A minibinder against a Cellulomonas DUF1540 domain-containing protein

The starting design is an 84-residue minibinder that lays its second and third helices across loops of the target, a DUF1540 domain-containing protein from Cellulomonas. All structures and binding effects described here are computed, not measured.

Target sequence: MSTLAELPPVASCSVDGCSYNDHHSCHAAAITVGGTGDAQCATFIPLSAKGGLDKVVSHVGACQRQDCQHNAHLECGADSIRVGAGHDLADCLTFAPR

Starting binder sequence: SPAAEEKRELLTQVRSALIEAEGIIREKSSEVVRATARHVRRALRFTRDRLEAMPASPANRGRFALAREKMELYSRELRSLAAQ

Predicted complex (target, then binder):
């Protein structure tokens, strides 16, 4: 049965400068987490005009960080994630190295 | 097989969505719309590459179901961008 799988939501995002951010909610269809140093939100768009989907709370569509203990087959298995400033402007703050 | 048909249907969806994203990038003047469509194109390319690498077997049907959920979200965003 394939209907039990669910993508983890982005519970909050404190990166106010992202086009997808509205009141700390991400309105992208889904985000991708990547980067080689800090785990970065690769979906970050540093533009002042707001976009995305009304009434949609974004989810993690893919995660390239196989060194994260939540990563399974390039997907995230966490219950939810948070995005915010770390060393970069938009990091996955839920990243947990193995 | 059901898994092979499911994989084929998903890949058809992804390839069609890539064509739509390319059209938005080419035709829209808004910087945020074009940047957003490029993000969706990257996500779709990743999805396509993952699906192409997955054997069409019963063991992967959960991963195909997850890809279907992702495709619904990306398609929704592309429809919104196309309307802008």
């Amino acid at each position: 049965m394939s209907t039990l799988a669910e993508l983890p939501p982005v519970a909050s995002c404190s990166v106010d400068g992202c086009s997808y951010n509205d009141h700390h909610s991400c309105h992208a269809a889904a985000i991708t987490v990547g980067g080689t140093g800090d785990a970065q939100c690769a979906t970050f768009i540093p533009l002042s005009a707001k976009g995305g989907l009304d009434k949609v709370v974004s989810h993690v569509g893919a995660c390239q960080r196989q060194d994260c203990q939540h990563n399974a087959h390039l997907e995230c298995g966490a219950d939810s994630i948070r995005v915010g400033a770390g060393h970069d402007l938009a990091d996955c703050l839920t990243f947990a190295p193995r | 097989s059901p898994a092979a048909e499911e994989k084929r249907e998903l890949l058809t969806q992804v390839r069609s969505a890539l064509i739509e994203a390319e059209g938005i990038i080419r035709e829209k003047s808004s910087e945020v719309v074009r940047a957003t469509a490029r993000h969706v194109r990257r996500a779709l390319r990743f999805t396509r590459d993952r699906l192409e690498a997955m054997p069409a077997s019963p063991a992967n049907r959960g991963r195909f179901a997850l890809a279907r959920e992702k495709m619904e979200l990306y398609s929704r965003e592309l429809r919104s961008l196309a309307a802008q």

Along binder helix 2, Glu31, Val32 and Ala35 cover target Ile45, Leu47 and Ala49. Binder Thr36 and His39 meet target Tyr20, while binder Phe46 and Arg50 lie against target Leu74. On helix 3, Lys70 pairs with target Glu75, and Glu77 hydrogen-bonds to target Tyr20. Each variant is made from, and compared with, the incumbent, meaning the best design so far. All replacements are in the binder.

1. If Y74I is engineered into this binder, the target is predicted to find it a looser partner. Tyr74 on helix 3 rests against target Ala30, whereas the isoleucine variant cannot be placed reliably on the target. A shorter, β-branched side chain may fit this spot less well than tyrosine.

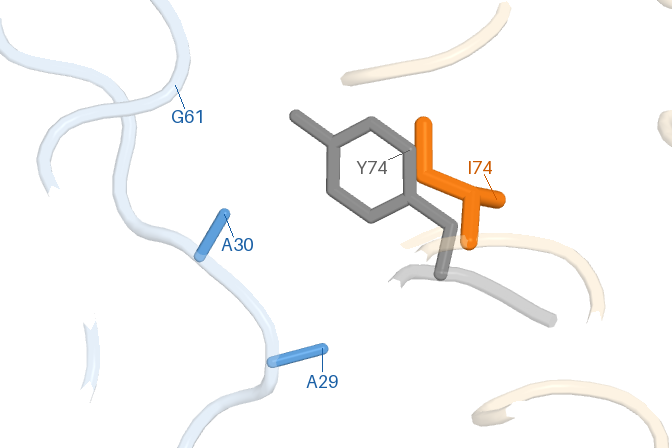
Y74I beside target Ala29, Ala30 and Gly61, with the old side chain gray, the new one orange and target residues blue. Throughout, dashed lines are the polar contacts of just the one model drawn; only those that persist from model to model count as bonds in the text.

2. L73S: a worse binder, by prediction. Leu73 on helix 3 makes a nonpolar contact with target Ala29, and with serine the binding arrangement becomes uncertain. A small polar side chain probably cannot supply the same hydrophobic cover.

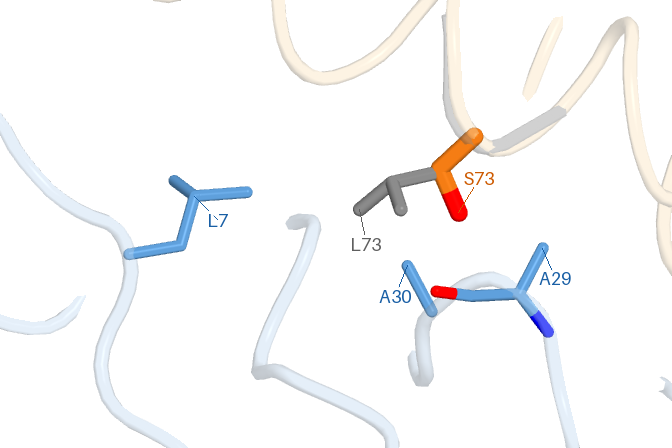
L73S laid onto the earlier design's pose, near target Leu7, Ala29 and Ala30.

3. With A65I/K70R, predicted binding weakens. On helix 3, Ala65 has no lasting target contact, but Lys70 lies against target Gly61, hydrogen-bonds to its backbone and forms a salt bridge with target Glu75. The variant yields no dependable complex. Arginine keeps the charge but may not fit the same geometry, although its effect cannot be separated from that of Ile65.

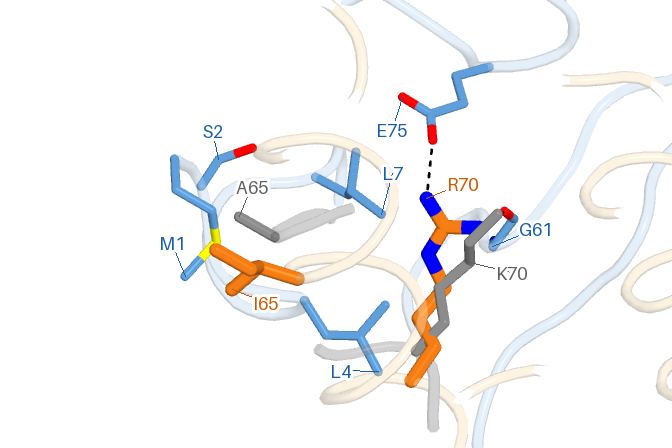
A65I/K70R with target Leu4, Leu7, Gly61 and Glu75.

4. For R50W, the computed consequence is that binding worsens. Arg50 on helix 2 hydrogen-bonds to the backbone of target His73, leans on target Leu74 and pairs with target Glu75. The tryptophan variant has no well-defined placement, plausibly because a rigid, neutral ring cannot reproduce arginine's polar contacts.

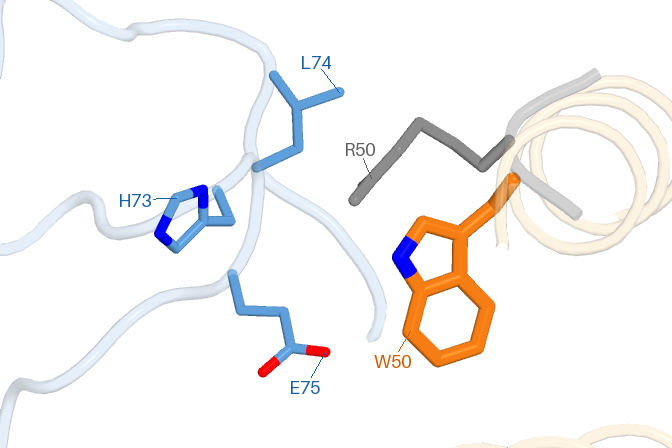
R50W with target His73, Leu74 and Glu75.

5. K70D/Y74W is expected to impair binding. It puts a short acid where Lys70 paired with target Glu75 and enlarges the ring that met target Ala30, leaving the complex unresolved. Charge repulsion and crowding are both plausible, and neither replacement can be blamed alone.

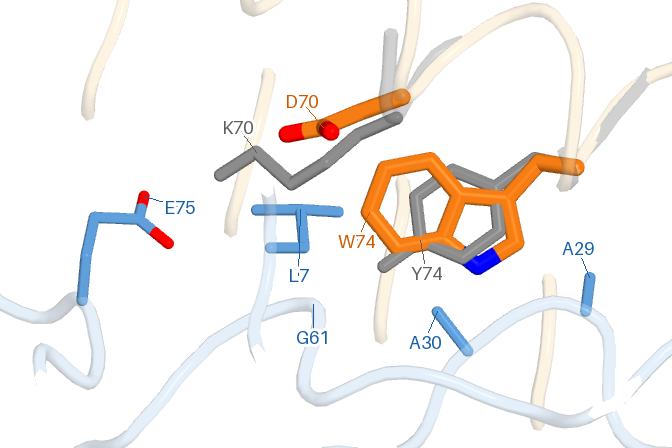
K70D/Y74W laid onto the earlier design's pose, near target Ala30, Gly61 and Glu75.

6. If K70E is introduced alone, the target is expected to find the binder a looser partner. No trustworthy placement emerges, and glutamate can neither donate lysine's hydrogen bond to target Gly61 nor pair with target Glu75. Taken with the arginine and aspartate variants, this suggests that the site suits both the charge and the shape of lysine.

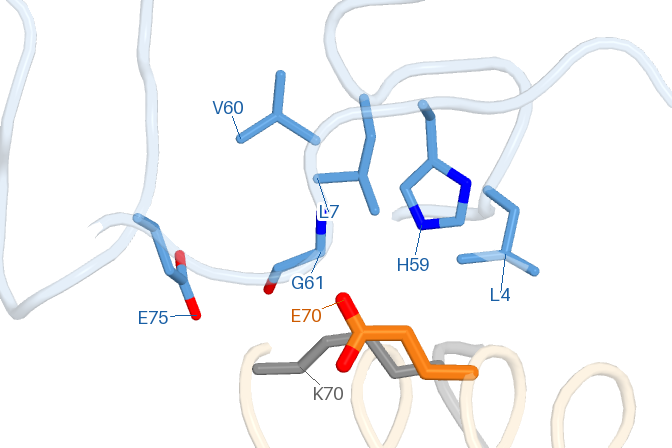
K70E with target Leu7, His59, Gly61 and Glu75.

7. R61L/E77Y: a worse binder, as modelled. On helix 3, Arg61 makes no consistent target contact. Glu77 hydrogen-bonds to target Tyr20 and the backbone of target Ala29, and also touches target Leu53. How the variant sits is unclear. Losing the carboxylate's hydrogen bonds is the likelier cause, but the pair does not isolate it.

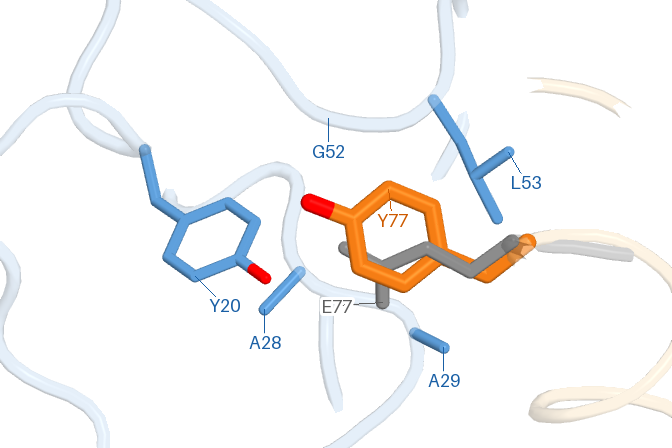
E77Y laid onto the earlier design's pose, near target Tyr20, Ala29 and Leu53.

8. With F46I, predicted binding holds about steady. Phe46 on helix 2 lies against target Ala62, Gln64 and Leu74, while isoleucine only grazes target Thr32, Ala62 and Gln64. Binder Arg63 also stops resting on target His73. The aromatic contacts seem to contribute little, and the incumbent stays.

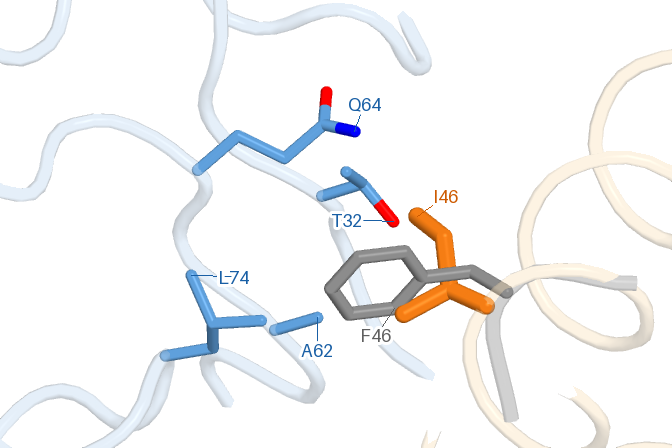
F46I with target Thr32, Ala62, Gln64 and Leu74.

9. In the case of A43L, modelled binding worsens. Ala43 on helix 2 just brushes target Thr32, and with leucine the binder has no convincing seat. That light contact may mark a place with room for only a small side chain.

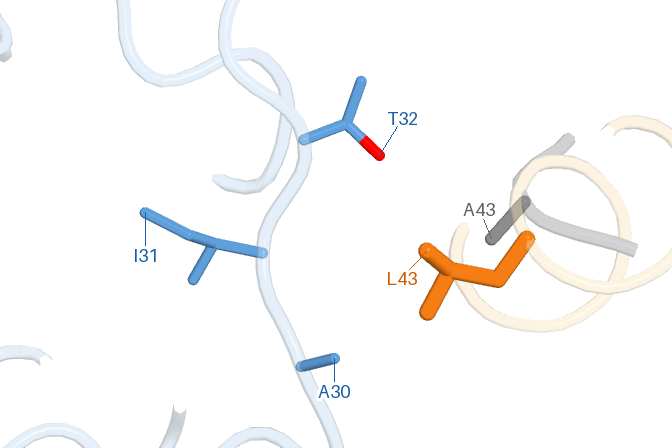
A43L with target Ala30, Ile31 and Thr32.

10. R50L is predicted to impair binding. Leucine offers nonpolar surface but cannot make arginine's hydrogen bond to target His73 or its salt bridge to target Glu75, and the placement is again uncertain. As with tryptophan, hydrophobic bulk appears to be a poor substitute for a long, charged hydrogen-bond donor.

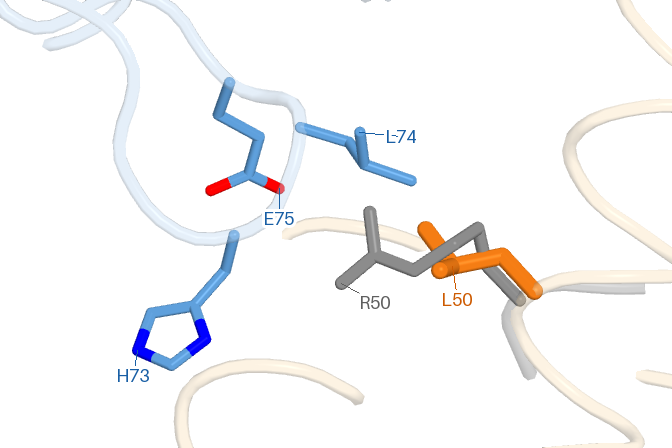
R50L with target His73, Leu74 and Glu75.

11. If E77K is built in, the target is predicted to find the binder a looser partner. Lysine cannot accept hydrogen bonds as glutamate can from target Tyr20 and the Ala29 backbone, and no reliable complex results. Both variants that alter position 77 are consistent with a need for the carboxylate.

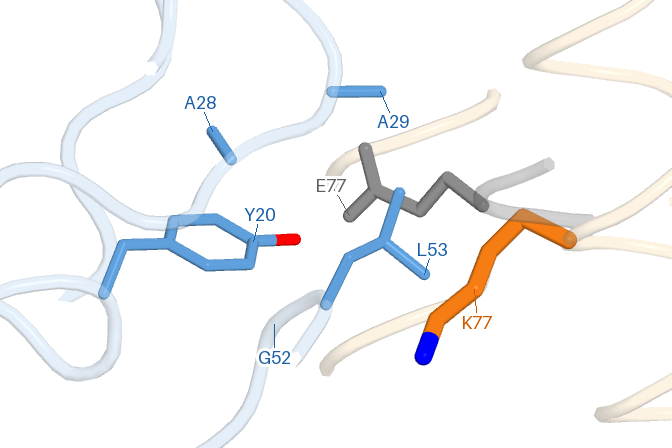
E77K with target Tyr20, Ala29 and Leu53.

12. R42E: a better binder, by computation. Arg42 on helix 2 only skims target Ala42, and glutamate makes no persistent contact. Binder Phe46 and Arg63 lose their packing against target Gln64 and His73, respectively. These contacts do not explain the gain. R42E is carried forward as the new incumbent.

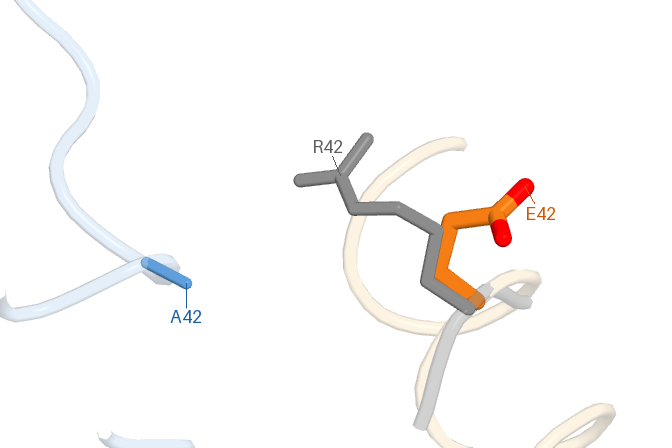
R42E with target Ala42.

13. With T36M, predicted binding improves greatly. Thr36 on helix 2 touches only target Tyr20, whereas methionine also reaches target Ser19, Ile45 and Gly51. Its long, flexible, nonpolar side chain probably fills space between these loops that threonine leaves open. Elsewhere, binder Leu66 trades target Ser2, Thr3 and Leu4 for Glu75, and binder Lys70 gains target Leu7. The incumbent is now T36M/R42E.

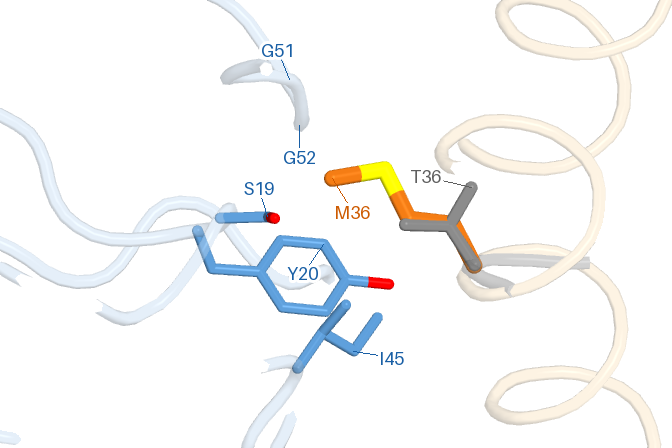
T36M with target Ser19, Tyr20, Ile45, Gly51 and Gly52.

14. For E69K/E72D, the computed consequence is that binding improves. On helix 3, Glu69 grazes target Thr3 and Leu4, while Lys69 settles against target Ala5. Position 72 has no stable target contact before or after. Binder Met36 adds target Gly52 and binder Arg76 gains a hydrogen bond to the backbone of target Lys55, though binder Glu77 loses packing against target Ala29 and Leu53. A positive charge may suit nearby target Glu6, but the gain belongs to the pair, and both join the incumbent.

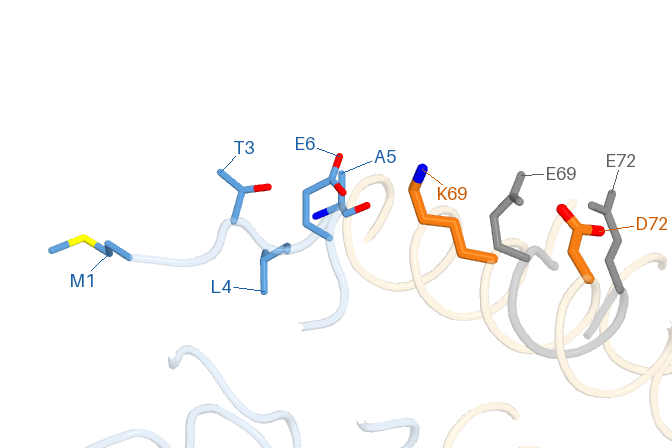
E69K/E72D with target Thr3, Leu4, Ala5 and Glu6.

15. H39R is expected to improve binding. In the incumbent, His39 on helix 2 rests on target Thr43. Arginine keeps that contact, adds target Ile45 and hydrogen-bonds to the backbone of target Phe44. Its longer reach apparently outweighs the loss of contact between binder Tyr74 and target Ala30. H39R is carried forward.

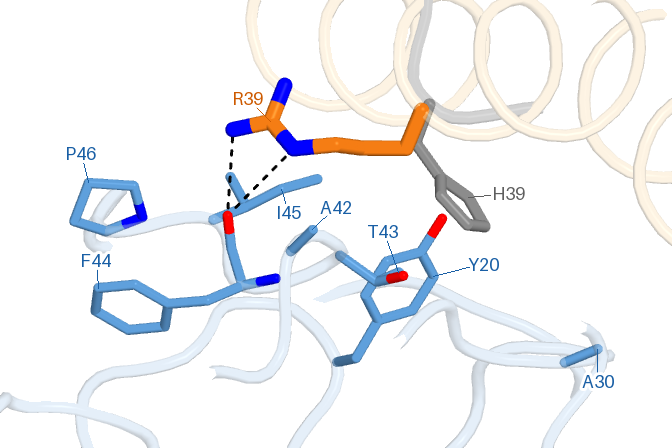
H39R with target Thr43, Phe44 and Ile45.

16. If E31I is added, the target is predicted to find the binder an essentially unchanged partner. Glu31 on helix 2 lies against target Leu47, which isoleucine scarcely reaches, and binder Val32 loses its contact with that leucine. A more hydrophobic side chain brings no better packing here, so the incumbent keeps Glu31.

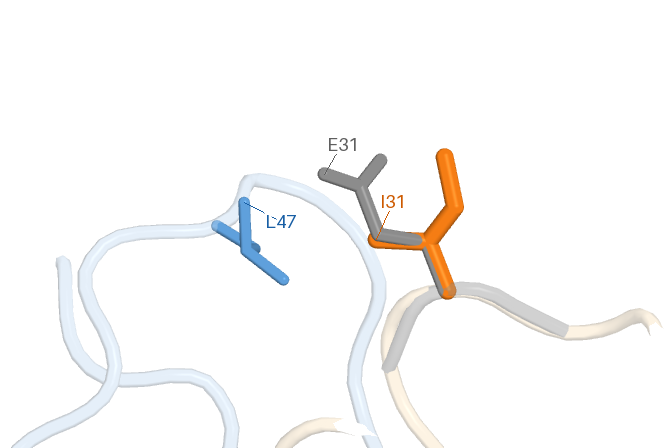
E31I with target Leu47.

17. F46N: little change in predicted binding. Asparagine gives up the ring's contact with target Leu74 and only brushes target Ala62 and Gln64. Binder Leu66 gains target Glu6, and binder Tyr74 regains target Ala30. As with isoleucine, the ring seems dispensable, but the replacement is not adopted.

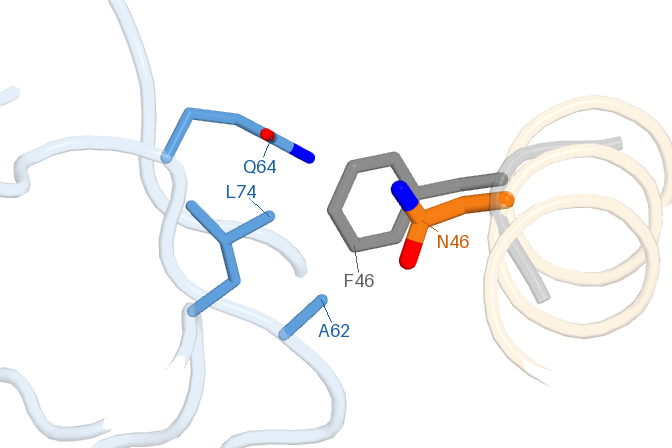
F46N with target Ala62, Gln64 and Leu74.

The best design overall is T36M/H39R/R42E/E69K/E72D, from variant 15. It is predicted to bind far better than the starting design, and its interface is modelled with confidence.

Final binder sequence: SPAAEEKRELLTQVRSALIEAEGIIREKSSEVVRAMARRVREALRFTRDRLEAMPASPANRGRFALARKKMDLYSRELRSLAAQ

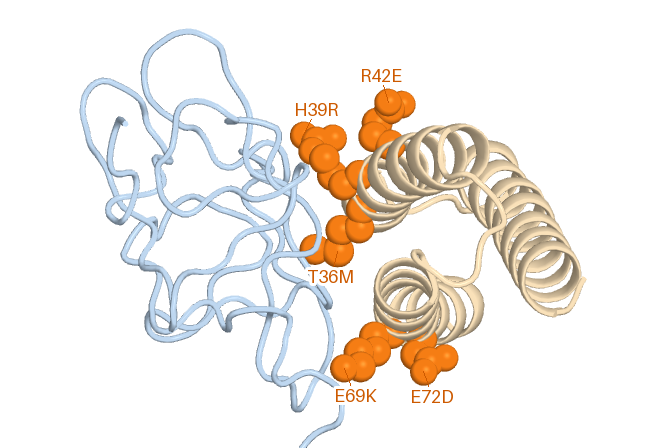
The whole final complex, with the target pale blue, the binder pale orange and the side chains of T36M/H39R/R42E/E69K/E72D as orange spheres.

Against this target, the predictions favor side chains that reach into the loops and hydrogen-bond to their exposed backbone. On binder helix 2, that means a long nonpolar methionine at 36 between target Tyr20, Ile45 and Gly51, with arginines at 39 and 50 for the backbones of target Phe44 and His73. On helix 3, they favor lysine at 70 for target Gly61 and Glu75, and glutamate at 77 for target Tyr20 and Ala29. Binder Lys69, which forms a salt bridge with target Glu6 in the final complex, is favored together with Asp72. Binder Glu42 helps without an evident contact.

The predictions disfavor hydrophobic replacements at binder position 50, charge reversal at 70 or 77, leucine's bulk at 43, serine at 73 and isoleucine at 74. Positions 31 and 46 touch the target but tolerate the replacements tried.